# Antibody Fv recognition of prefoldin subunit alpha

Target, prefoldin subunit alpha: MSYSLYQFNGFGELLKYLDSQIESLQKTLEQLEQRYEAVKVRAEKMREIERVLEELMGEKLSPLNEVDYMGLKLVINARAIDELAVLEETIESQRDILDSLVNVRDAIQKLSEHLQGYDGIPILVQLVNGVPVRILLKETE

Starting Fv (heavy-chain residues prefixed H:, light-chain residues L:, each chain numbered sequentially): VH: EVQLQQSGAELVKPGASVKLSCTASGFTSTDYKFHWVKQRPEQGLEWIGRILTFNGYTKYDPKFQGKATITADTSSNAAYLQLSSLTSEDTAVYFCARLDSKSAYWGQGTLVTVSS VL: DIVLTQSPASLAVSLGQRATISCRASESALYYGFIYLHWYQQKPGQPPKLLIYRADYLESGIPTRFSGSGSRTDFTLTINPVEADDVATYYCQQSVRARSAFGGGTKLEIK

This is the structural model for those sequences.
């Protein structure tokens, strides 16, 4: 869990920041989708070649090795199917973050329409994995 | 060895509240989502909502807004469903689940009976 | 909100024959390259069991007589041939943009 704390000059600046982050994440997801499809095509092609070779040689090809080094997982001789698994996990996580961002952004927009007295006033926003979870409104007196 | 263990059956009176628990074990890097699902006797499955434990973010089906509150405790790998202002319509089995794009794990269900 | 319309509500099929269950979604299930439409089997007194994920991928341990097809909003679960063990209720489920829903269910019986 990764916490960060940012200051914004009112809800307008916060919303512009969130719109930028949403757009950036959408672009990242589109690139991951394109990579996934390309790797999927390569994996299917490689499997066909491996099937032919196994028939010709009469034996199965070796499986992939994964080793742990101080908590870091190293995949040696990584195949397209291993890359697909990592891409799937990454896309799922980034999609969950995007969905959270979009919902929070919409909630903040509705809130800002009811709190227009805070326009241009500094607010503190706590984020977890880039998603706002707490907004600190300064006392007004 | 992946398991979702739910709390035991509840017999409660109308108007009361109840809090159901679900504890995850055997999960690895993907135990950040918990779903709750309602099933009335002889009826279908109704999605209540879910929580992402890493940011606490929840989403509910509109039918359960104000009825259900989903919370989680990352330190105990647990999720909770609180049901308020219980009526006979709330008598059902409540499942917790981990549902994502390629896997599903379900708890055994908790029967809640609302009886006068 | 996501609405999933399953048909038929109940189905009686002879052993060895084909059963076909449809699910129509109010919103596209396609989201950043994945189809978020899944099929579950539920027997009385048990939690649901995943059969098919992402429209057409067979879950580990599920017999090959189960298959799924479809795209975006129109999906089909096929059981061929139907066996006695398949007597159950079947549900489709969609999860898109942090929302989820189940279909109304299809009760399969042997004729």
């Amino acid at each position: 869990m990764s916490y960060s704390l940012y200051q914004f000059n009112g809800f307008g600046e916060l919303l512009k920041y969130l719109d930028s982050q949403i757009e950036s994440l959408q672009k990242t997801l589109e690139q991951l989708e394109q990579r996934y499809e390309a790797v999927k095509v390569r994996a299917e092609k490689m499997r066909e070649i491996e099937r032919v070779l196994e028939e010709l040689m009469g034996e199965k090809l070796s499986p992939l090795n994964e080793v742990d080094y101080m908590g870091l997982k190293l995949v040696i001789n990584a195949r397209a199917i291993d890359e697909l698994a990592v891409l799937e996990e990454t896309i799922e996580s980034q999609r969950d973050i995007l969905d959270s961002l979009v919902n929070v952004r919409d909630a903040i927009q509705k809130l800002s329409e009811h709190l227009q007295g805070y326009d241009g006033i500094p607010i503190l926003v706590q984020l977890v994995n880039g998603v706002p979870v707490r907004i600190l409104l300064k006392e007004t007196e | 060895e992946v398991q979702l263990q739910q709390s035991g059956a509840e017999l409660v009176k109308p108007g009361a509240s109840v809090k159901l628990s679900c504890t995850a074990s055997g999960f690895t890097s993907t135990d950040y989502k918990f779903h709750w699902v309602k099933q009335r006797p002889e009826q279908g499955l109704e999605w209540i909502g879910r929580i992402l434990t890493f940011n606490g973010y929840t989403k509910y089906d509109p039918k359960f807004q104000g009825k259900a509150t989903i919370t989680a405790d990352t330190s105990s790998n647990a999720a909770y469903l609180q049901l308020s202002s219980l009526t006979s319509e709330d008598t059902a089995v409540y499942f917790c689940a981990r549902l994502d794009s390629k896997s599903a794990y379900w708890g055994q269900g908790t029967l809640v009976t609302v009886s006068s | 909100d996501i609405v999933l319309t399953q048909s038929p509500a109940s189905l009686a099929v002879s052993l060895g024959q084909r059963a076909t269950i449809s699910c129509r979604a109010s919103e596209s299930a396609l989201y950043y390259g994945f189809i978020y439409l899944h099929w579950y089997q539920q027997k009385p007194g048990q939690p649901p069991k995943l059969l098919i994920y992402r429209a057409d991928y067979l879950e580990s341990g599920i017999p090959t007589r189960f298959s799924g097809s479809g795209s975006r909003t129109d999906f089909t679960l096929t059981i061929n041939p139907v066996e006695a063990d398949d007597v159950a209720t079947y549900y489709c489920q969609q999860s898109v943009r942090a929302r989820s829903a189940f279909g109304g269910g299809t009760k399969l019986e042997i004729k």

All structures and effects on binding described here are a model's plausible estimates, not measurements.

## 1. H:Y32L

In the starting design, our first reference, H:Y32 of CDR-H1 rests against target D96 and hydrogen-bonds to it. Predicted binding by the H:Y32L candidate trails that of the reference, and the change is dropped. Leucine makes no lasting contact, probably because it lacks tyrosine's reach and hydroxyl.

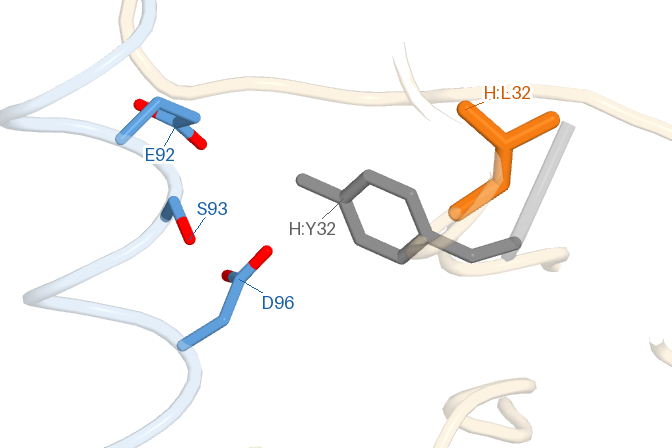
H:Y32L near target E92, S93 and D96, with the old side chain gray, the new one orange and target residues blue. Here and below, any dashes link polar atoms that lie close in one sampled model; the description keeps to bonds found in a majority of the models.

## 2. H:D100T

H:D100 of CDR-H3 lies against target E92. H:D100T is predicted to be favorable for binding, and this candidate becomes the reference. Threonine only grazes E92, while H:Y32 gains packing and a backbone hydrogen bond at target S93. The likely benefit is relief of repulsion between neighboring carboxylates.

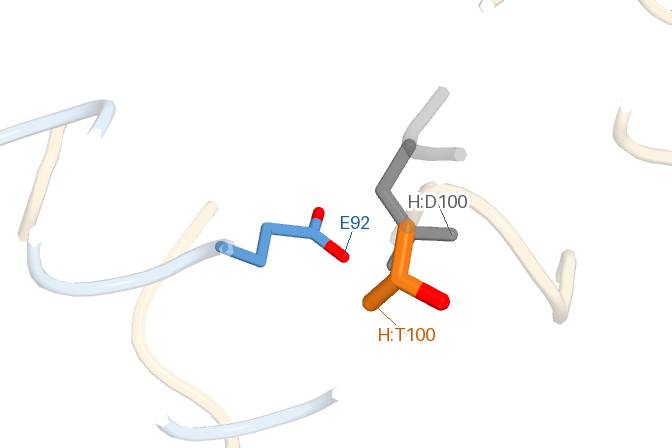
H:D100T beside target E92.

## 3. H:S101I

H:S101, also in CDR-H3, hydrogen-bonds to target E92 through its backbone and side chain. In the modelled complex, H:S101I is an affinity-neutral change, so serine stays. Isoleucine packs against target E88 and E92, which may offset the lost hydrogen bonds.

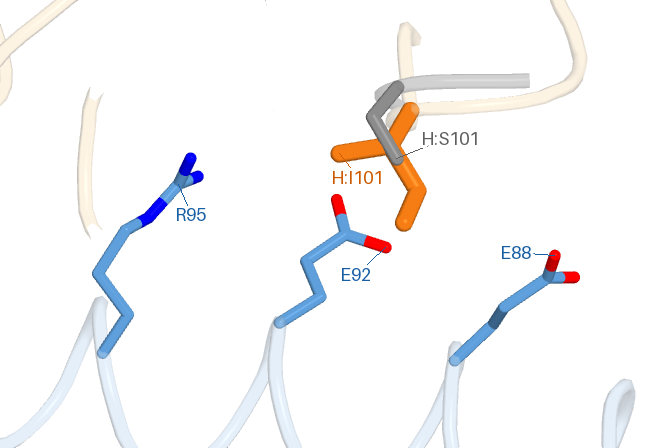
H:S101I with target E88, E92 and R95.

## 4. H:Y32I and H:S101R

This candidate replaces H:Y32, which engages target S93 and D96, and H:S101, which hydrogen-bonds to E92. Our model estimates that the pair greatly diminishes binding, and the reference stands. No reliable bound arrangement emerges, so contacts cannot explain the result. Losing the tyrosine plausibly contributes, as in candidate 1, but the changes cannot be separated.

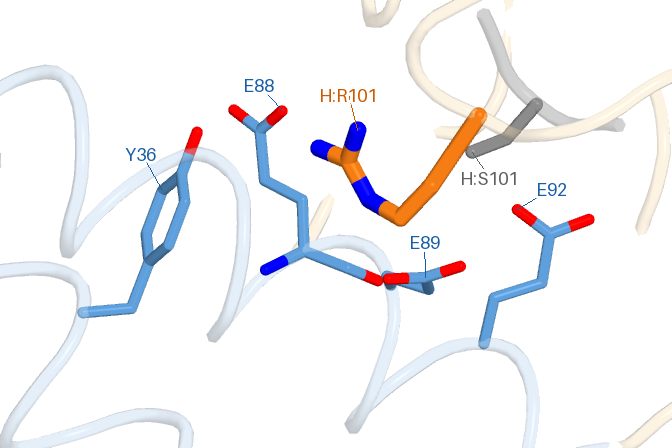
H:S101R with target Y36, E88, E89 and E92.

## 5. H:G56S

H:G56 of CDR-H2 has no persistent contact with the target. The H:G56S candidate is predicted to bind neither more strongly nor more weakly than the reference, and is set aside. Serine also finds no partner, suggesting that this position lies outside the working interface.

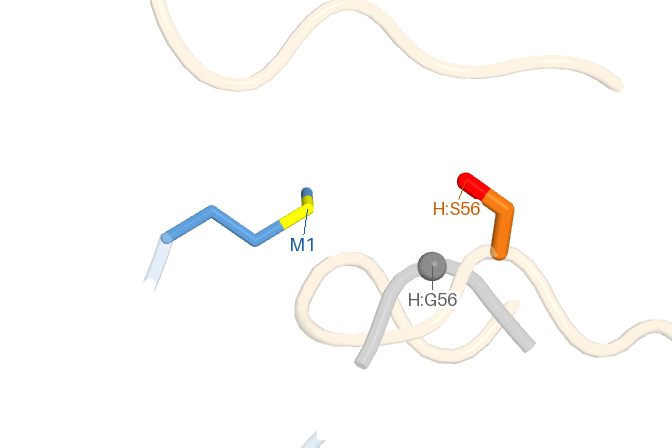
H:G56S with target M1.

## 6. H:K33E

H:K33 of CDR-H1 forms salt bridges with target E92 and D96, although it also lies near the positive R95. Predicted binding by H:K33E falls far behind that of the reference, so lysine is retained. The model cannot place this candidate with confidence. Charge reversal presumably turns attraction to the acidic pair into repulsion.

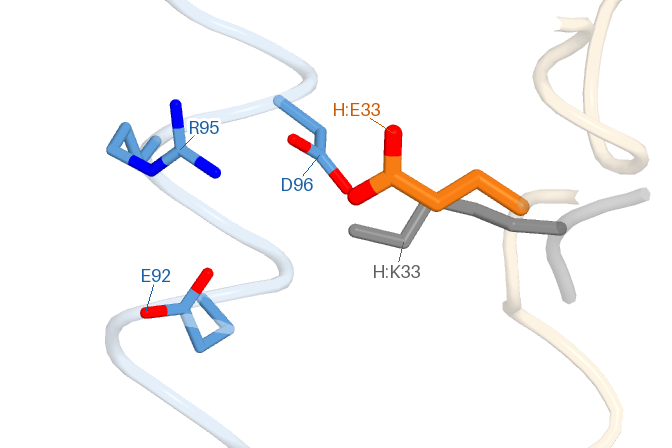
H:K33E with target E92, R95 and D96.

## 7. L:L30Y and L:G33A

In CDR-L1, L:L30 makes no regular contact, while the backbone of L:G33 hydrogen-bonds to target E33. Together, L:L30Y and L:G33A are computed to be favorable for binding, and both enter the reference. The new tyrosine hydrogen-bonds to E33, and alanine preserves the backbone bond. Elsewhere, L:Y36 gains a hydrogen bond to target R95, and the L:A98 backbone one to D99. The added polar contact and a less flexible loop could both help, though neither change is tested alone.

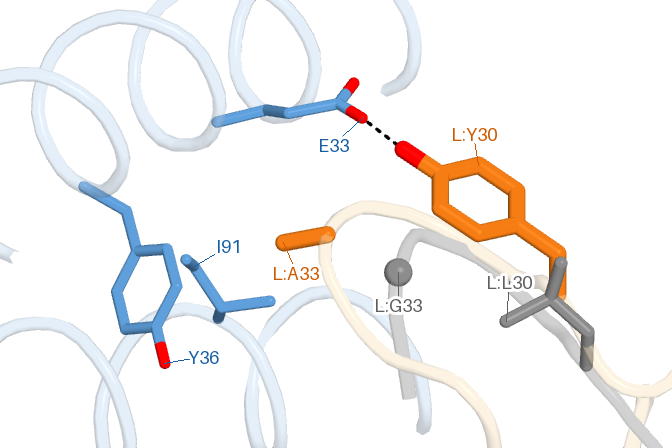
L:G33A and L:L30Y with target E33, Y36 and I91.

## 8. L:F34R and L:R54Y

L:F34 of CDR-L1 packs against target Y36, E88 and I91, and L:R54 of CDR-L2 forms a salt bridge with E88. In the modelled complex, the combination is strongly affinity-reducing and is discarded. L:R34 pairs with E88 and hydrogen-bonds to target Y36, but loses I91 and approaches the positive K40. L:Y54 scarcely reaches E88, and L:Y30 loses its bond to E33. Moving the salt bridge apparently fails to compensate for the lost packing, although each change's share is unknown.

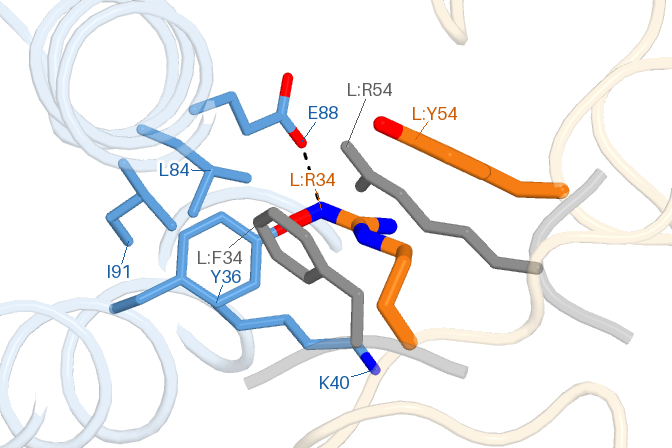
L:F34R and L:R54Y with target Y36, K40, L84, E88 and I91.

## 9. L:Y32N

L:Y32 of CDR-L1 lies against target L29 and L98. Our model estimates that L:Y32N sharply diminishes binding, so tyrosine remains. Asparagine turns to target E33, while L:Y30 loses its hydrogen bond there. New salt bridges from H:R50 and H:K59 to target D99 do not make up the loss, suggesting that covering the leucines matters more.

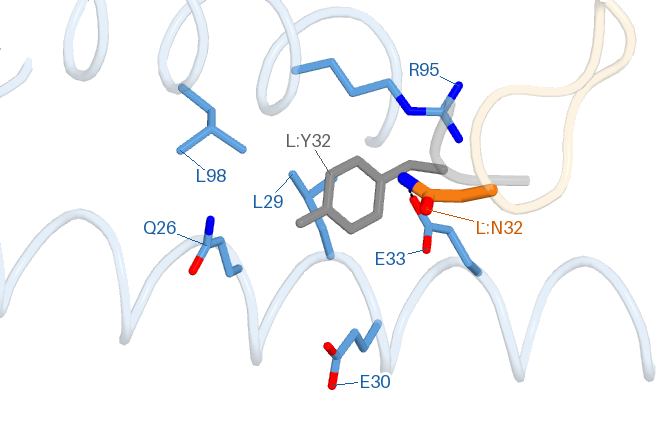
L:Y32N with target Q26, L29, E30, E33, R95 and L98.

## 10. H:Y32R and H:T53Y

H:Y32 contacts target S93 and D96, whereas H:T53 of CDR-H2 has no consistent partner. The candidate carrying both changes is the weaker predicted binder, and the reference is unchanged. Arginine only brushes S93 and D96, the new tyrosine hardly meets target M1, and H:K33 loses its salt bridge to E92. A positive charge seems a poor substitute for the ring at H:32, though H:T53Y may also contribute.

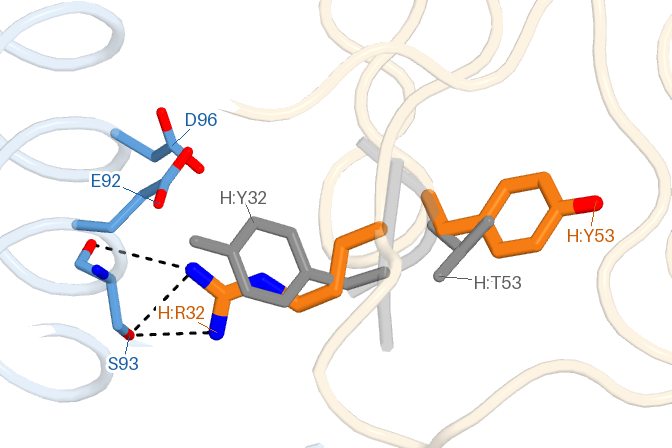
H:Y32R and H:T53Y with target E92, S93 and D96.

## 11. L:Y36D

L:Y36 of CDR-L1 packs against target R95 and hydrogen-bonds to it. Predicted binding by L:Y36D surpasses that of the reference, which this candidate replaces. Aspartate forms a salt bridge with R95, L:Y31 and L:Y32 gain contacts with the same arginine, and L:A33 settles against target I91. Charge pairing probably drives the gain, perhaps helped by the room a smaller side chain leaves.

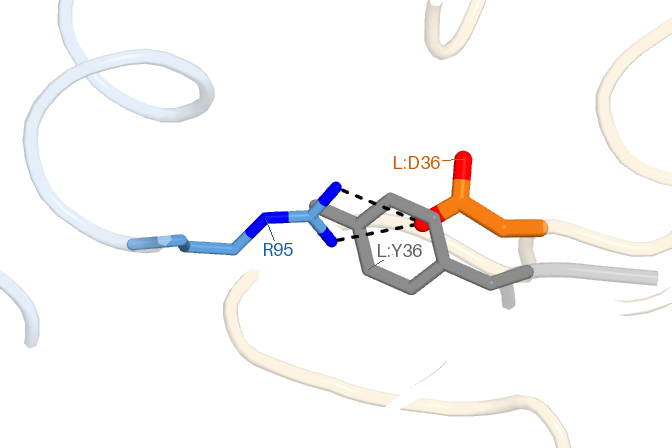
L:Y36D beside target R95.

## 12. H:Y57H

H:Y57 of CDR-H2 packs against target S100, V104 and V131 and hydrogen-bonds to the P132 backbone. H:Y57H is predicted to be roughly neutral for binding and is not adopted. Histidine keeps only a glancing contact with S100, so the contacts do not explain this tolerance.

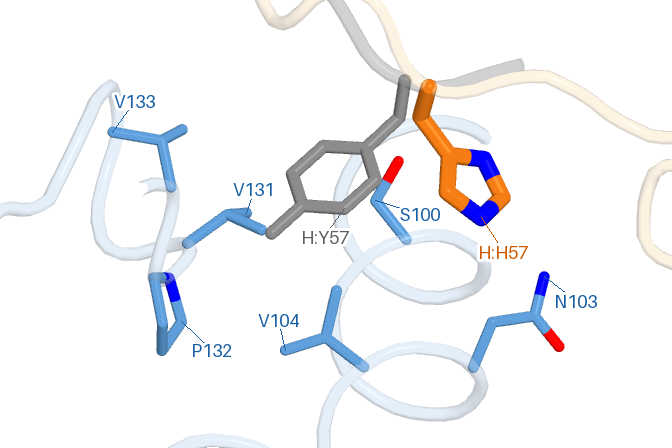
H:Y57H with target S100, N103, V104, V131, P132 and V133.

## 13. L:A33F

L:A33 sits against target Y36 and I91, with its backbone hydrogen-bonded to E33. In the modelled complex, L:A33F is an affinity-reducing change, and alanine is kept. Phenylalanine packs against target L29, E33 and I91 but gives up the backbone bond and the Y36 contact. Its bulk probably shifts the loop.

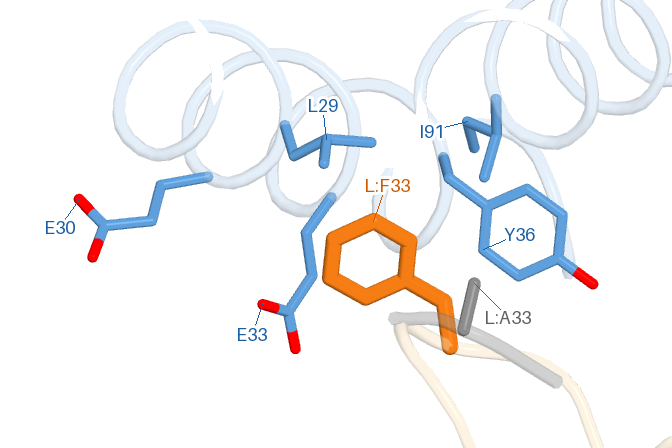
L:A33F with target L29, E30, E33, Y36 and I91.

## 14. H:K59N

H:K59 of CDR-H2 makes only marginal contact with target N103. Our model estimates that H:K59N leaves binding essentially unchanged, so the reference stands. Asparagine is similarly detached, consistent with a peripheral position, and a new salt bridge between H:R50 and target D96 brings no evident benefit.

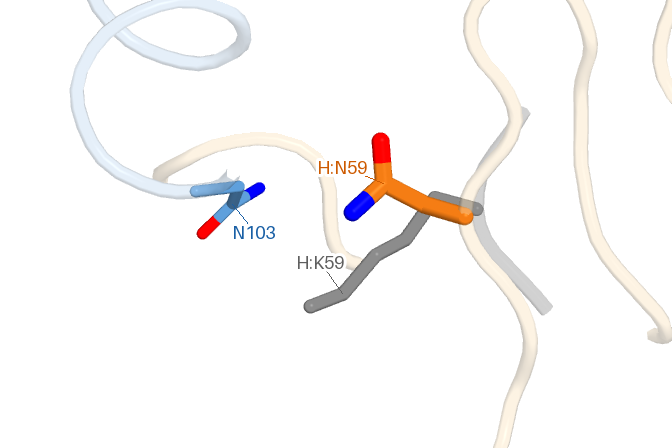
H:K59N beside target N103.

## 15. H:L52K

H:L52 of CDR-H2 packs against target D96. The H:L52K candidate is expected to be the weaker binder and is not carried forward. Lysine hydrogen-bonds to S100 and the D96 backbone but forms no salt bridge. Meanwhile, H:Y32 loses target S93 and H:F54 loses I97, so the longer, charged side chain seems to unsettle its aromatic neighbors.

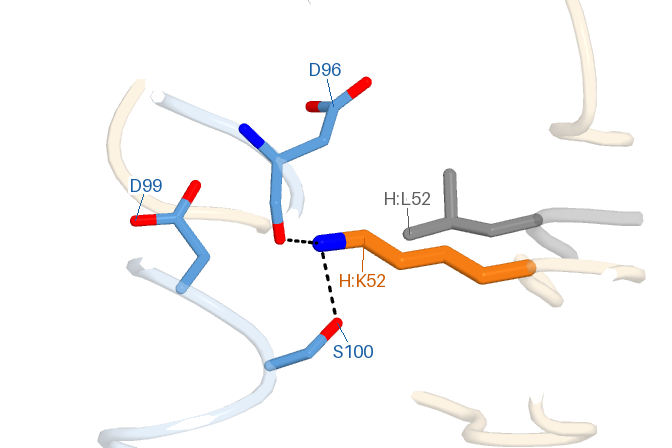
H:L52K with target D96, D99 and S100.

## 16. H:Y57F

This change removes the hydroxyl from H:Y57, which bonds to the target's P132 backbone and lies against S100, V104 and V131. Predicted binding by H:Y57F resembles that of the reference, and tyrosine is retained. Phenylalanine keeps the packing and adds target V133. Together with candidate 12, this suggests that the hydrogen bond is dispensable.

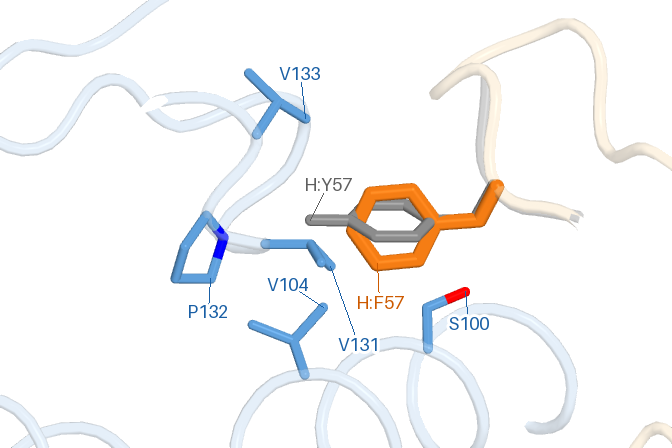
H:Y57F with target S100, V104, V131, P132 and V133.

## The final design

The best design is candidate 11, which carries H:D100T, L:L30Y, L:G33A and L:Y36D. Its interface is modelled with confidence, and its predicted binding far exceeds that of the starting design.

Final sequences: VH: EVQLQQSGAELVKPGASVKLSCTASGFTSTDYKFHWVKQRPEQGLEWIGRILTFNGYTKYDPKFQGKATITADTSSNAAYLQLSSLTSEDTAVYFCARLTSKSAYWGQGTLVTVSS VL: DIVLTQSPASLAVSLGQRATISCRASESAYYYAFIDLHWYQQKPGQPPKLLIYRADYLESGIPTRFSGSGSRTDFTLTINPVEADDVATYYCQQSVRARSAFGGGTKLEIK

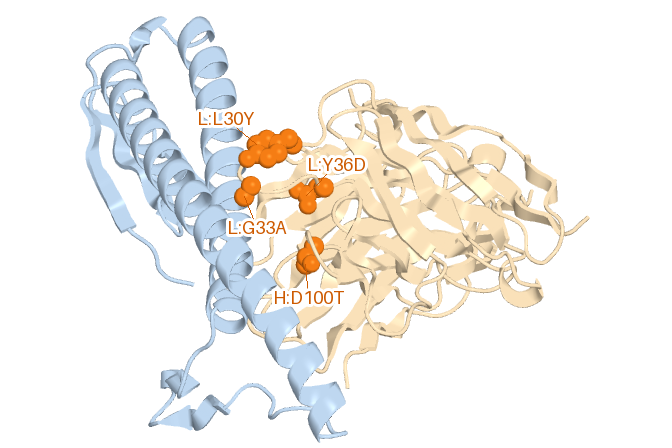
The final complex, with the target pale blue, the binder pale orange and side chains that differ from the start shown as orange spheres.

## What the target wants from a binder

The predictions favor matching charge along the target's helical stretch from E88 to D99: lysine at H:33 for E92 and D96, aspartate at L:36 for R95, and neutral threonine in place of aspartate at H:100. H:K102 and L:R54 pair with E88, though neither is tested alone.

They also favor tyrosine at H:32 against S93 and D96, tyrosine at L:32 over L29 and L98, and leucine over lysine at H:52. Near target E33, Y36 and I91, the preferred combination is tyrosine at L:30, a small residue at L:33 and phenylalanine at L:34, although the evidence for L:30 and L:34 comes only from paired changes. H:56, H:57, H:59 and H:101 each tolerate the single changes tried.

The predictions argue against acidic side chains facing E92 and D96, bulk at L:33, and giving up aromatic packing at H:32 or L:32, even where new polar contacts appear in return.